# Side-chain preferences of a minibinder for a bacterial acyl-CoA thioesterase

The target, a bacterial acyl-CoA thioesterase, has the sequence: MEAKAVSASRAEFTHLVLPPDTNALGTIFGGRIMEWVDIAAAIVSQRHCRTTAVTASIDELHFIHPVRLGDIVILKVSVNYVHKSSMEIGVSVEAEDPRSGLRRQTSSAFLTFVALDEAGKPTPVPPLILETQEDQKRFEAGRIRMERRKQQRLKRQKKG

The starting design, a 64-residue minibinder, has the sequence: MTLEEYIEKVKFQFSDYDLSPKKESDDEVTIRLYRDGELQFELVADRDDDGEWDGRFYSPPFIR

A model of the two together, with the target as the first chain:
Amino acid sequence: MEAKAVSASRAEFTHLVLPPDTNALGTIFGGRIMEWVDIAAAIVSQRHCRTTAVTASIDELHFIHPVRLGDIVILKVSVNYVHKSSMEIGVSVEAEDPRSGLRRQTSSAFLTFVALDEAGKPTPVPPLILETQEDQKRFEAGRIRMERRKQQRLKRQKKG
Amino acid sequence: MTLEEYIEKVKFQFSDYDLSPKKESDDEVTIRLYRDGELQFELVADRDDDGEWDGRFYSPPFIR
């Protein structure tokens, strides 16, 4: 299976926040952000694996600053880490004030996607080519996060 | 931030869902998020020594 560069699937997505996206106070619904994040990550994951890919989890979604009606939302998405059939996708969410042009990071997320074959079974994904130091840092951090998620899952099973 | 304050923050941010919180401890909570009676996400969150909450959303393994 031929390896693929992180840059080969990387993408940026832009949304304008409209009234249906917001609560009565003009703050975007969390579910709207999660939907945009999930779809963007699905696109990038499928570009990497070229199969169906399904969301296994939305990990570490952090809401740093409010997003309001009329903001321009920018999602920057790339594959951080791959292992077997799994892909960790990183998403950075920024909001741009359309009047001033000032940007601030409002959210970040890591998502785990699983590639599936035509029978719906997990299938191996291409290895990553790590072209830059940043790619290497994201890969190692992704490996560590995957191990932490495994340990957290084991903790929940013992309590359950 | 207290557990109760964190839960209210999550309820405000995700007011488009029905939330079902389950307190695990003063520093740990599991919140299930439903839409139309169907489980969409499970948020597992804990508080660190600095009082900061960190959470992780899980999707059910057979949706999408």
């Amino acid at each position: 299976m031929e390896a693929k560069a992180v840059s080969a699937s990387r993408a940026e997505f832009t949304h304008l926040v409209l009234p249906p996206d917001t609560n009565a106070l003009g703050t975007i619904f969390g579910g709207r952000i999660m939907e945009w994040v999930d779809i963007a990550a699905a696109i990038v994951s499928q570009r990497h694996c070229r199969t169906t890919a399904v969301t296994a989890s939305i990990d570490e979604l952090h809401f740093i600053h409010p997003v309001r009606l009329g903001d321009i939302v920018i999602l920057k998405v790339s594959v951080n880490y791959v292992h077997k059939s799994s892909m960790e996708i990183g998403v950075s969410v920024e909001a741009e004030d359309p009047r001033s042009g000032l940007r601030r990071q409002t959210s970040s997320a890591f998502l785990t996607f699983v590639a599936l074959d035509e029978a719906g079974k997990p299938t191996p994904v291409p290895p990553l080519i790590l072209e830059t130091q940043e790619d290497q840092k994201r890969f190692e951090a992704g490996r560590i996060r995957m191990e932490r998620r495994k340990q957290q899952r084991l903790k929940r099973q013992k309590k359950g | 931030m207290t557990l109760e304050e964190y839960i209210e923050k999550v309820k405000f941010q995700f007011s488009d869902y029905d939330l079902s919180p389950k307190k695990e401890s003063d520093d740990e909570v599991t919140i299930r998020l439903y839409r139309d009676g169907e489980l969409q996400f499970e948020l597992v969150a804990d508080r660190d020594d600095d009082g900061e909450w960190d959470g992780r959303f899980y999707s059910p393994p057979f949706i999408r």

The site centres on a target strand running from V54 to D59 and continuing into a loop with E60 and H62. Nearby, the target presents F29, a helix carrying G30, G31, M34 and D38, and a basic helix carrying R149, R153, R156 and K159. The binder's fourth strand pairs with the central target strand through backbone hydrogen bonds.

All structures are computed, and each effect comes from comparing predicted interfaces, not from measurement. Every round mutates the best binder so far, called the reference, and is judged against it.

## The basic helix and the region around target G30

Round 1 combines E28->R and R56->E, and the variant is predicted to bind far better. Binder R56, on the fourth strand, lies close to the like charge of target R149. Glutamate instead forms salt bridges with target R149, R153 and R156 and a hydrogen bond to S57, although it sits near the acidic D59. On the second strand, binder position 28 gives up a salt bridge with target K159 and rests against R156. A better charge match at 56 plausibly contributes, but this round cannot separate the mutations. Both enter the reference.

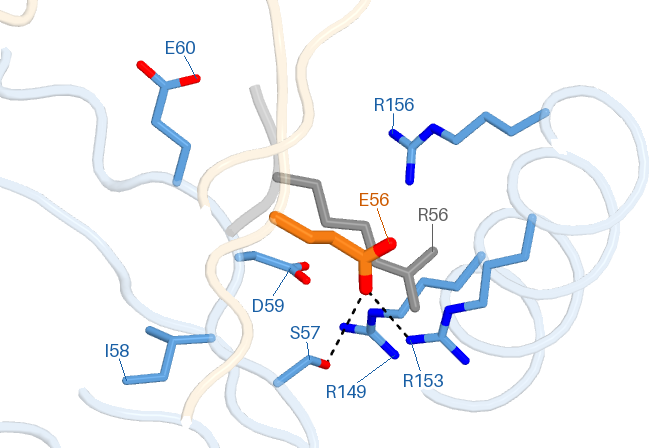
R56->E with target S57, D59, R149, R153 and R156; the old side chain is gray, the new one orange and the target residues blue. Each close-up shows one of several predicted models, with close polar atoms joined by dashes; the text counts only contacts that most of the models share.

Round 2 introduces V10->T, Q13->H and F41->V, and ranks far worse. In the reference, binder V10 grazes target E60, the backbone of binder Q13 bonds to target G30, and binder F41 lies against target M34. The variant cannot be placed reliably, so its contacts offer no explanation.

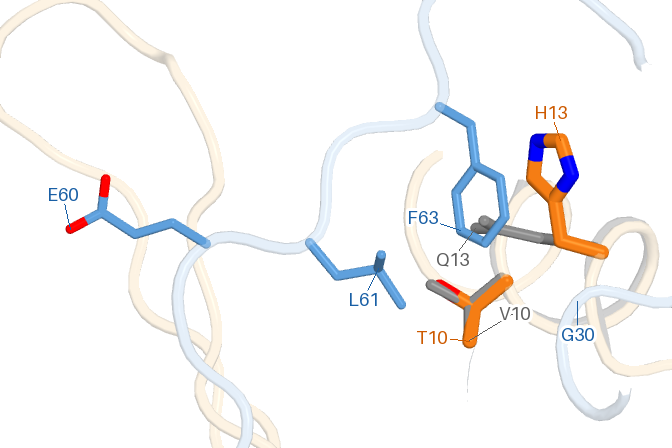
Q13->H and V10->T with target G30, E60, L61 and F63.

In round 3, F14->L is predicted to be beneficial. The phenylalanine, in a loop after the binder's first helix, touches target G30, G31 and M34, whereas leucine touches only G30. Meanwhile, binder D16 gains a hydrogen bond to the backbone of target G31 and binder F41 reaches target I58, though binder E56 loses its salt bridge with target R156. The smaller side chain may let its neighbours settle more closely. L14 is carried forward.

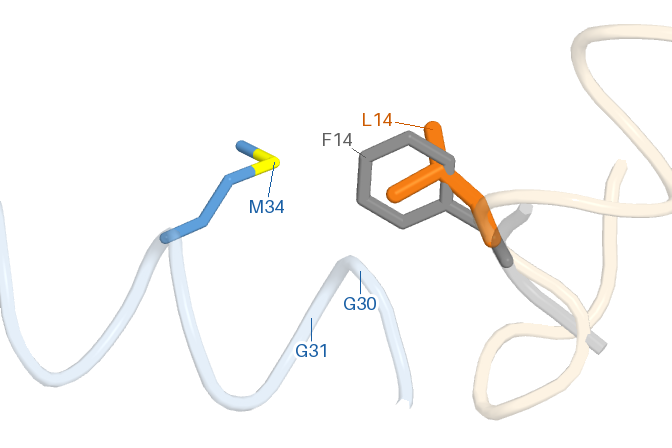
F14->L with target G30, G31 and M34.

## The loop at target E60 and the patch around M34

Round 4 tests G55->R, and the predicted effect is negative. This glycine in the binder's fourth strand bonds to target E60 through its backbone. Arginine keeps the backbone pairing and adds contacts with target L61 and H62, but binder Y6 loses its hydrogen bond and packing with target E60. A side chain here may crowd out the tyrosine.

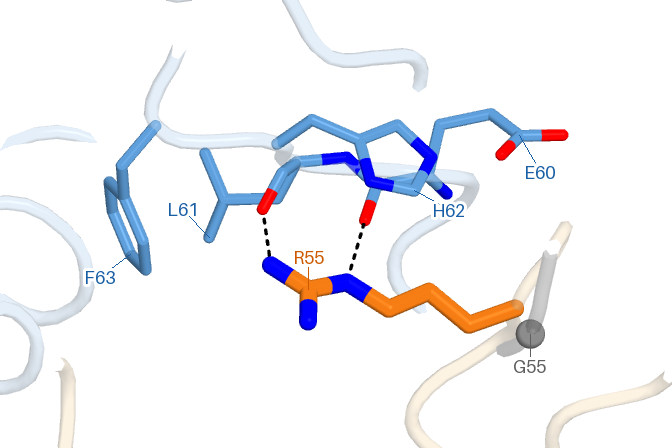
G55->R with target E60, L61, H62 and F63.

With D16->L, G55->D and R64->Y, round 5 is predicted to bind far worse. No dependable pose emerges, so any explanation rests on the reference. Leucine could not reproduce the side-chain hydrogen bond from binder D16 to the backbone of target G31, and aspartate at 55 would bring a like charge toward target E60. Binder R64 has no consistent contact to lose.

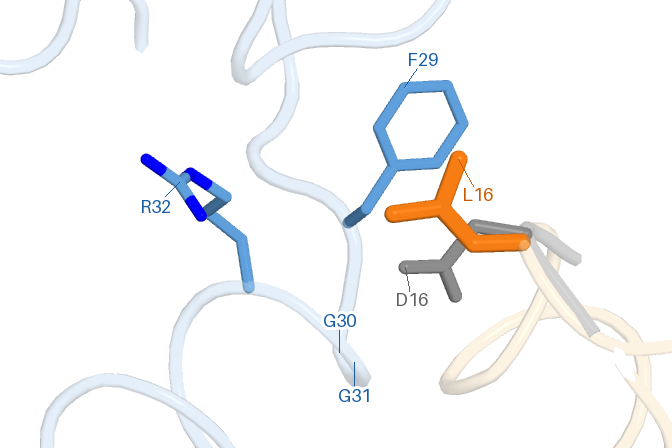
D16->L, laid onto the reference pose, with target F29, G30, G31 and R32.

Round 6 makes L19->A, F41->W and E42->Q, and the design ranks better. On the third strand, binder F41 covers target M34 and I58; the larger tryptophan keeps both and extends to target D38 and T55. Binder positions 19 and 42 make no lasting contact before or after. Fuller coverage of this partly hydrophobic patch is a reasonable interpretation, although indirect effects of the other mutations cannot be excluded. All three join the reference.

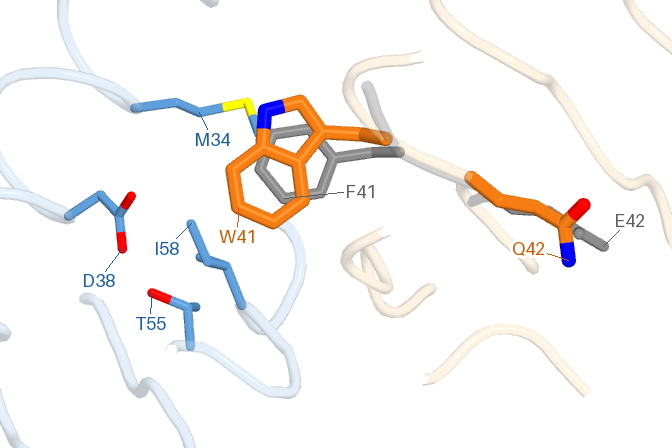
F41->W and E42->Q with target M34, D38, T55 and I58.

## The paired strands and the neighbouring arginines

Round 7 applies R28->E, E56->R and S59->G, a combination predicted to be deleterious. Arginine at binder position 56 gains a salt bridge with target D59, but forfeits the one with R153 and again faces R149. Binder E28 only brushes the basic helix, G59 lacks serine's hydrogen bond to the backbone of target T55, and binder Y58 loses its bond to target R156. The direction agrees with round 1, whose mutations are reversed here.

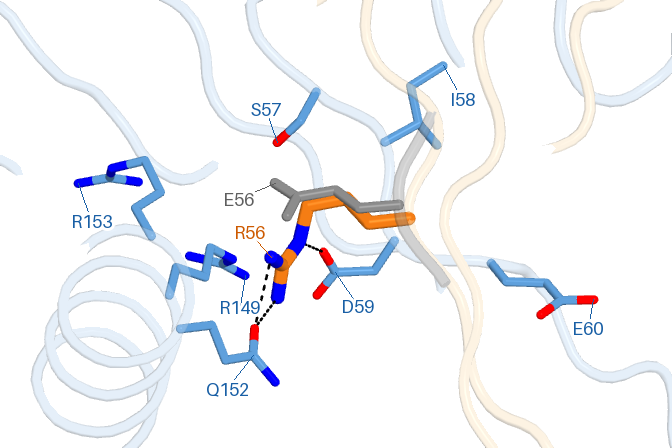
E56->R with target S57, D59, R149, Q152 and R153.

Y58->R, in round 8, is predicted to be roughly neutral. Both side chains lie against target S57 and R153. Arginine exchanges tyrosine's hydrogen bond to target R156 for one to the backbone of A56 and puts a like charge near R153, while binder E56 regains a salt bridge with target R156. Gains and losses seem to cancel, and the reference keeps Y58.

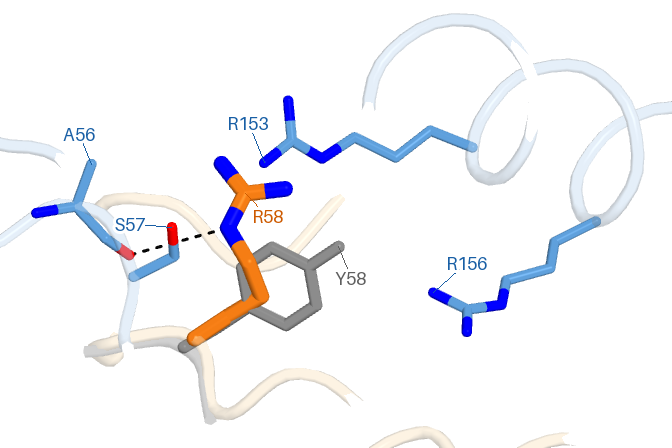
Y58->R with target A56, S57, R153 and R156.

Round 9 makes E56->K alone and ranks worse. Like glutamate, lysine lies against target S57 and R149, but it loses the hydrogen bond to S57 and trades the salt bridge with R153 for one with D59. Its charge also sits near target R149. This isolated change suggests that complementing the basic helix is worth more than pairing with target D59.

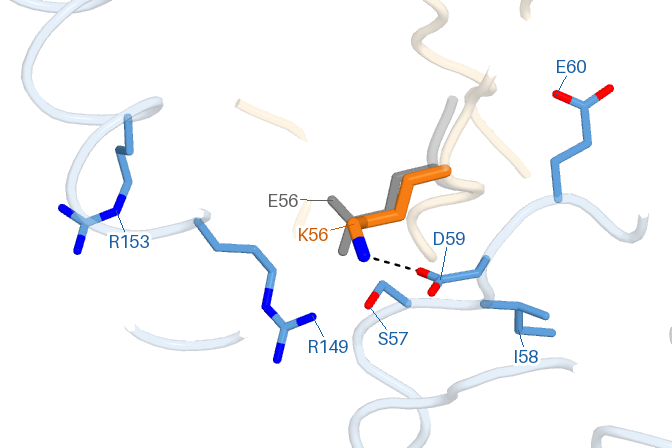
E56->K with target S57, D59, R149 and R153.

For F57->K and S59->D in round 10, the predicted effect is strongly negative. Binder F57 normally rests on target M34, I58 and E60, and binder S59 bonds to the backbone of target T55 and A56. The variant's placement is too uncertain to interpret, though burying charges at these positions would probably be costly.

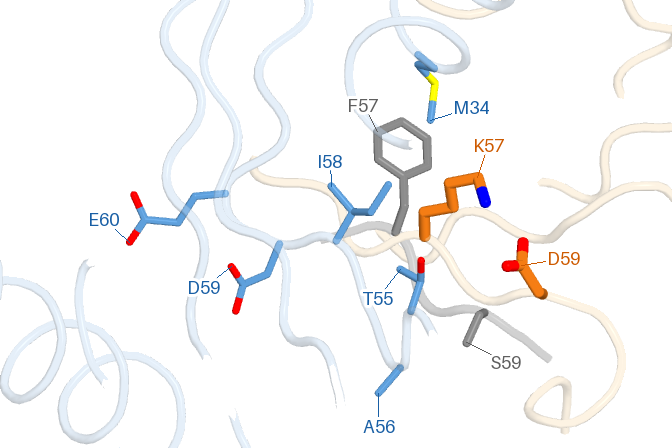
F57->K and S59->D with target M34, T55, A56, I58 and E60.

Round 11 brings together R28->N, V44->A and E56->K, and is predicted to bind far worse. Binder R28 and V44 both hold target R156 through packing and hydrogen bonds, and their shorter replacements keep no stable contact. Binder K56 again faces target R149, now without a salt bridge, and binder Y6 leaves target E60. The larger penalty than in round 9 suggests that the contacts around target R156 matter as well.

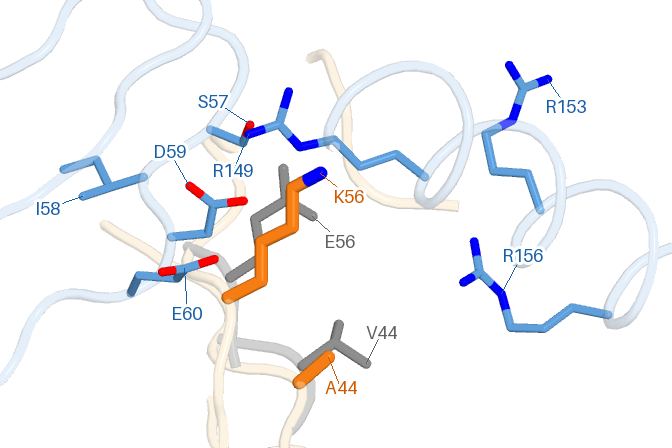
E56->K and V44->A with target S57, D59, R149, R153 and R156.

## Both ends of the target strand

Round 12 pairs Y6->L with F62->Y and ranks far worse. Leucine, lacking tyrosine's reach and hydroxyl group, loses the link from the binder's first helix to target E60, and binder D54 loses its hydrogen bond to target H62. In the binder's C-terminal loop, Y62 touches target V54, T55, A56 and V114, just as phenylalanine does. The visible losses point toward position 6, but a cost from the new hydroxyl at 62 remains possible.

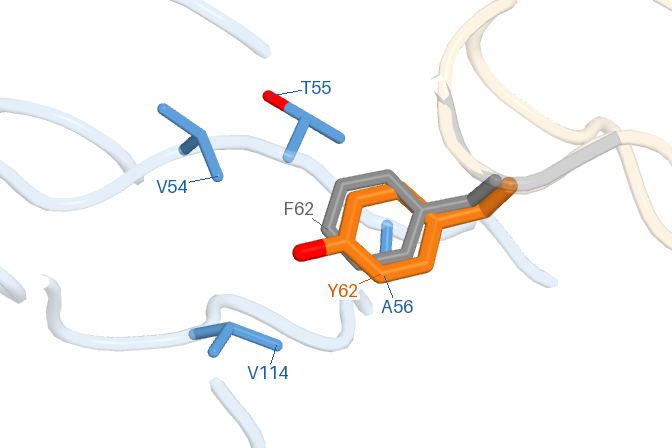
F62->Y with target V54, T55, A56 and V114.

D16->E, F57->Y and F62->Y, the mutations of round 13, are together predicted to be deleterious. Binder E16 retains the bonds to the backbone of target G31 and R32, binder Y57 keeps the partners of phenylalanine, and binder Y62 loses only target T55. Such small differences do not readily explain the result. Hydroxyl groups may be poorly accommodated on these largely nonpolar surfaces.

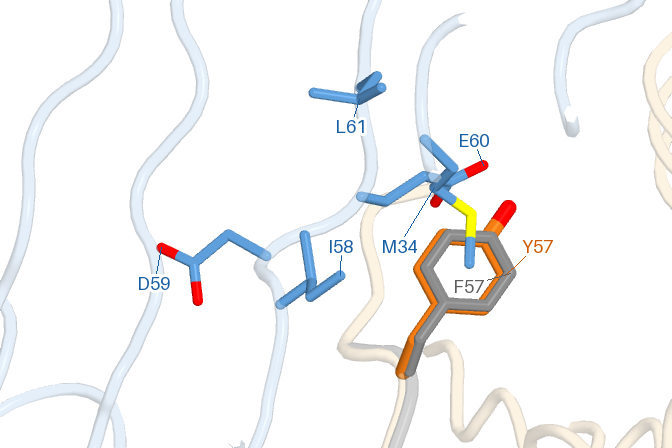
F57->Y with target M34, I58, D59, E60 and L61.

Round 14 introduces L43->I, G55->A and F62->R, with a strongly negative predicted effect. Arginine at 62 abandons the patch around target V54 and V114 for a salt bridge with target D38. Binder A55 keeps the backbone pairing with target E60 but loses glycine's other bond to it, and binder Y6 disengages. Position 43 loses only a marginal contact. Both ends of the paired strands thus appear weakened, in unknown proportions.

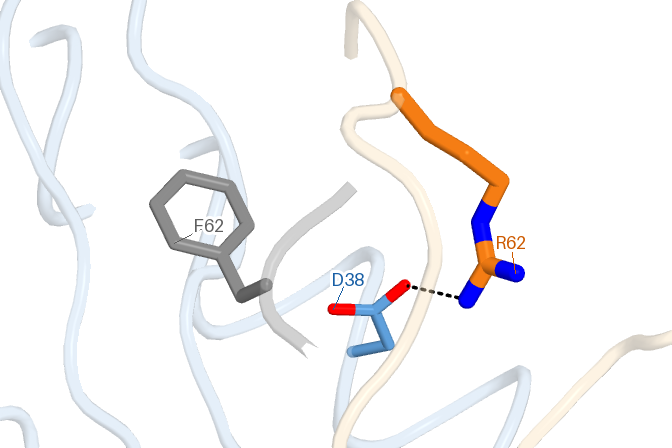
F62->R with target D38, the reference binder laid onto the new pose.

The variant of round 15, carrying Y6->L, V44->T and F57->K, ranks far worse. The binder shifts on the target, with L6 no longer engaging target E60 and T44 no longer engaging target R156. Binder K57 touches only target S57, having lost phenylalanine's hydrophobic contacts and its backbone pairing with target I58. As in round 10, lysine seems ill suited to this position, although it is never tested alone.

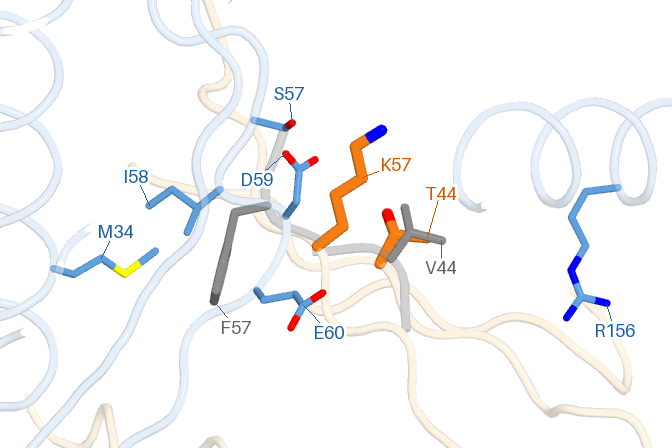
F57->K and V44->T with target M34, S57, I58, E60 and R156.

In round 16, Q13->S and S59->W give a design predicted to bind worse. Binder position 13 retains its backbone bond to target G30. Tryptophan at 59 stays paired with target A56 and leans on V54 and T55, but loses serine's hydrogen bond to the T55 backbone. The added bulk may not compensate for that polar contact.

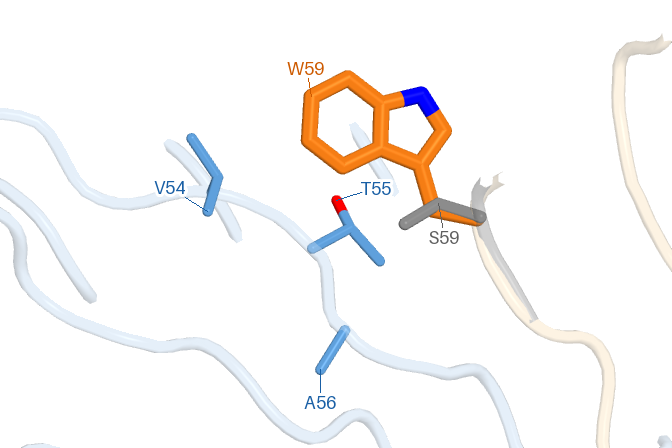
S59->W with target V54, T55 and A56.

Round 17 combines R28->Q with F62->S, and the predicted effect is negative. Glutamine only skims target R156, while serine leaves the patch around target V54 and V114 uncovered. Binder S59 also loses its backbone bond to target A56, suggesting that the ring at 62 helps hold this end of the pairing in place.

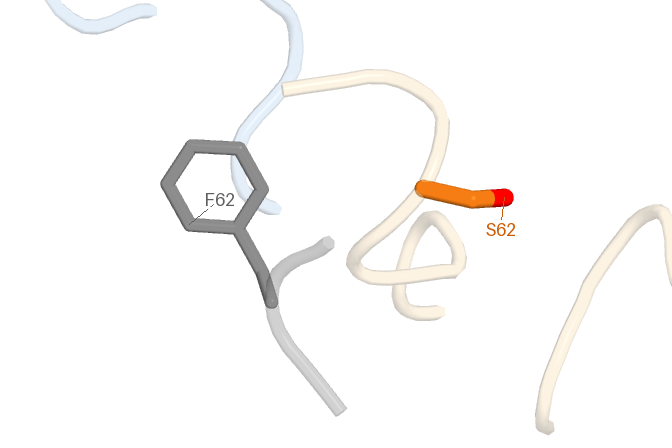
F62->S, with the reference binder laid onto the new pose and no target residue near enough to draw.

Round 18 tests G55->D by itself, and it ranks worse. Aspartate makes only glancing contact with target D59 and E60, glycine's backbone bonds to E60 disappear, and binder Y6 again loses its hold. Charge repulsion may contribute, but Y6 also disengages in the arginine and alanine variants, so lack of room is the more general inference.

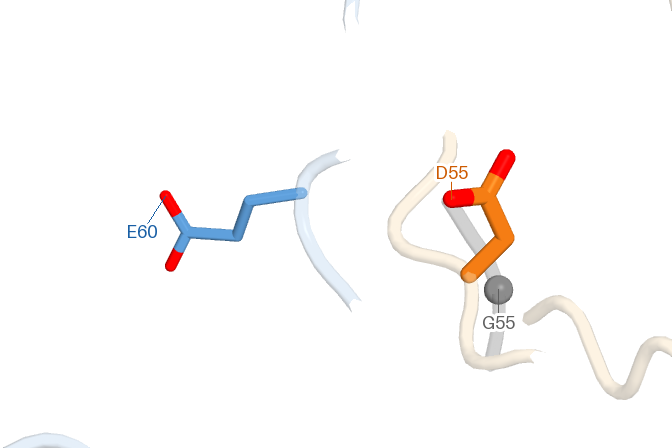
G55->D with target E60.

## The interface as a whole

The best design is the reference established in round 6, which is predicted to bind far better than the start and has a confidently modelled interface. It carries F14->L, L19->A, E28->R, F41->W, E42->Q and R56->E.

Its sequence is: MTLEEYIEKVKFQLSDYDASPKKESDDRVTIRLYRDGELQWQLVADRDDDGEWDGEFYSPPFIR

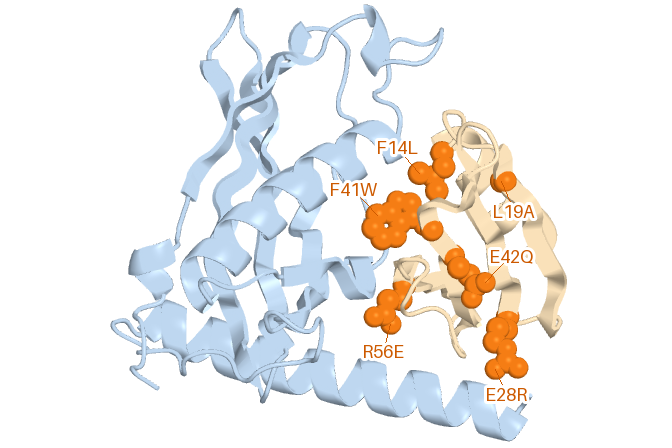
The final complex, with the target pale blue, the binder pale orange and the side chains that differ from the start as orange spheres.

The predictions favor a binder that pairs with the target strand through the backbone of positions 55, 57 and 59. At one end, they favor glycine at 55, with binder Y6 reaching target E60. At the other, they favor a small hydrogen-bonding residue at 59 and phenylalanine at 62 over target V54 and V114. Between them, binder F57 and W41 cover target M34 and I58. Toward the basic helix, the favored arrangement is an acid at binder position 56, with R28 and V44 against target R156, while position 58 accepts tyrosine or arginine. Near target G30, leucine is preferred to phenylalanine at binder position 14, with D16 bonding to the target backbone.

The predictions disfavor a side chain at binder position 55, a positive charge at 56, polar or charged replacements for the rings at 57 and 62, and loss of Y6. Single mutations support the conclusions at 14, 55, 56 and 58; the remaining preferences are inferred from combined changes and modelled contacts.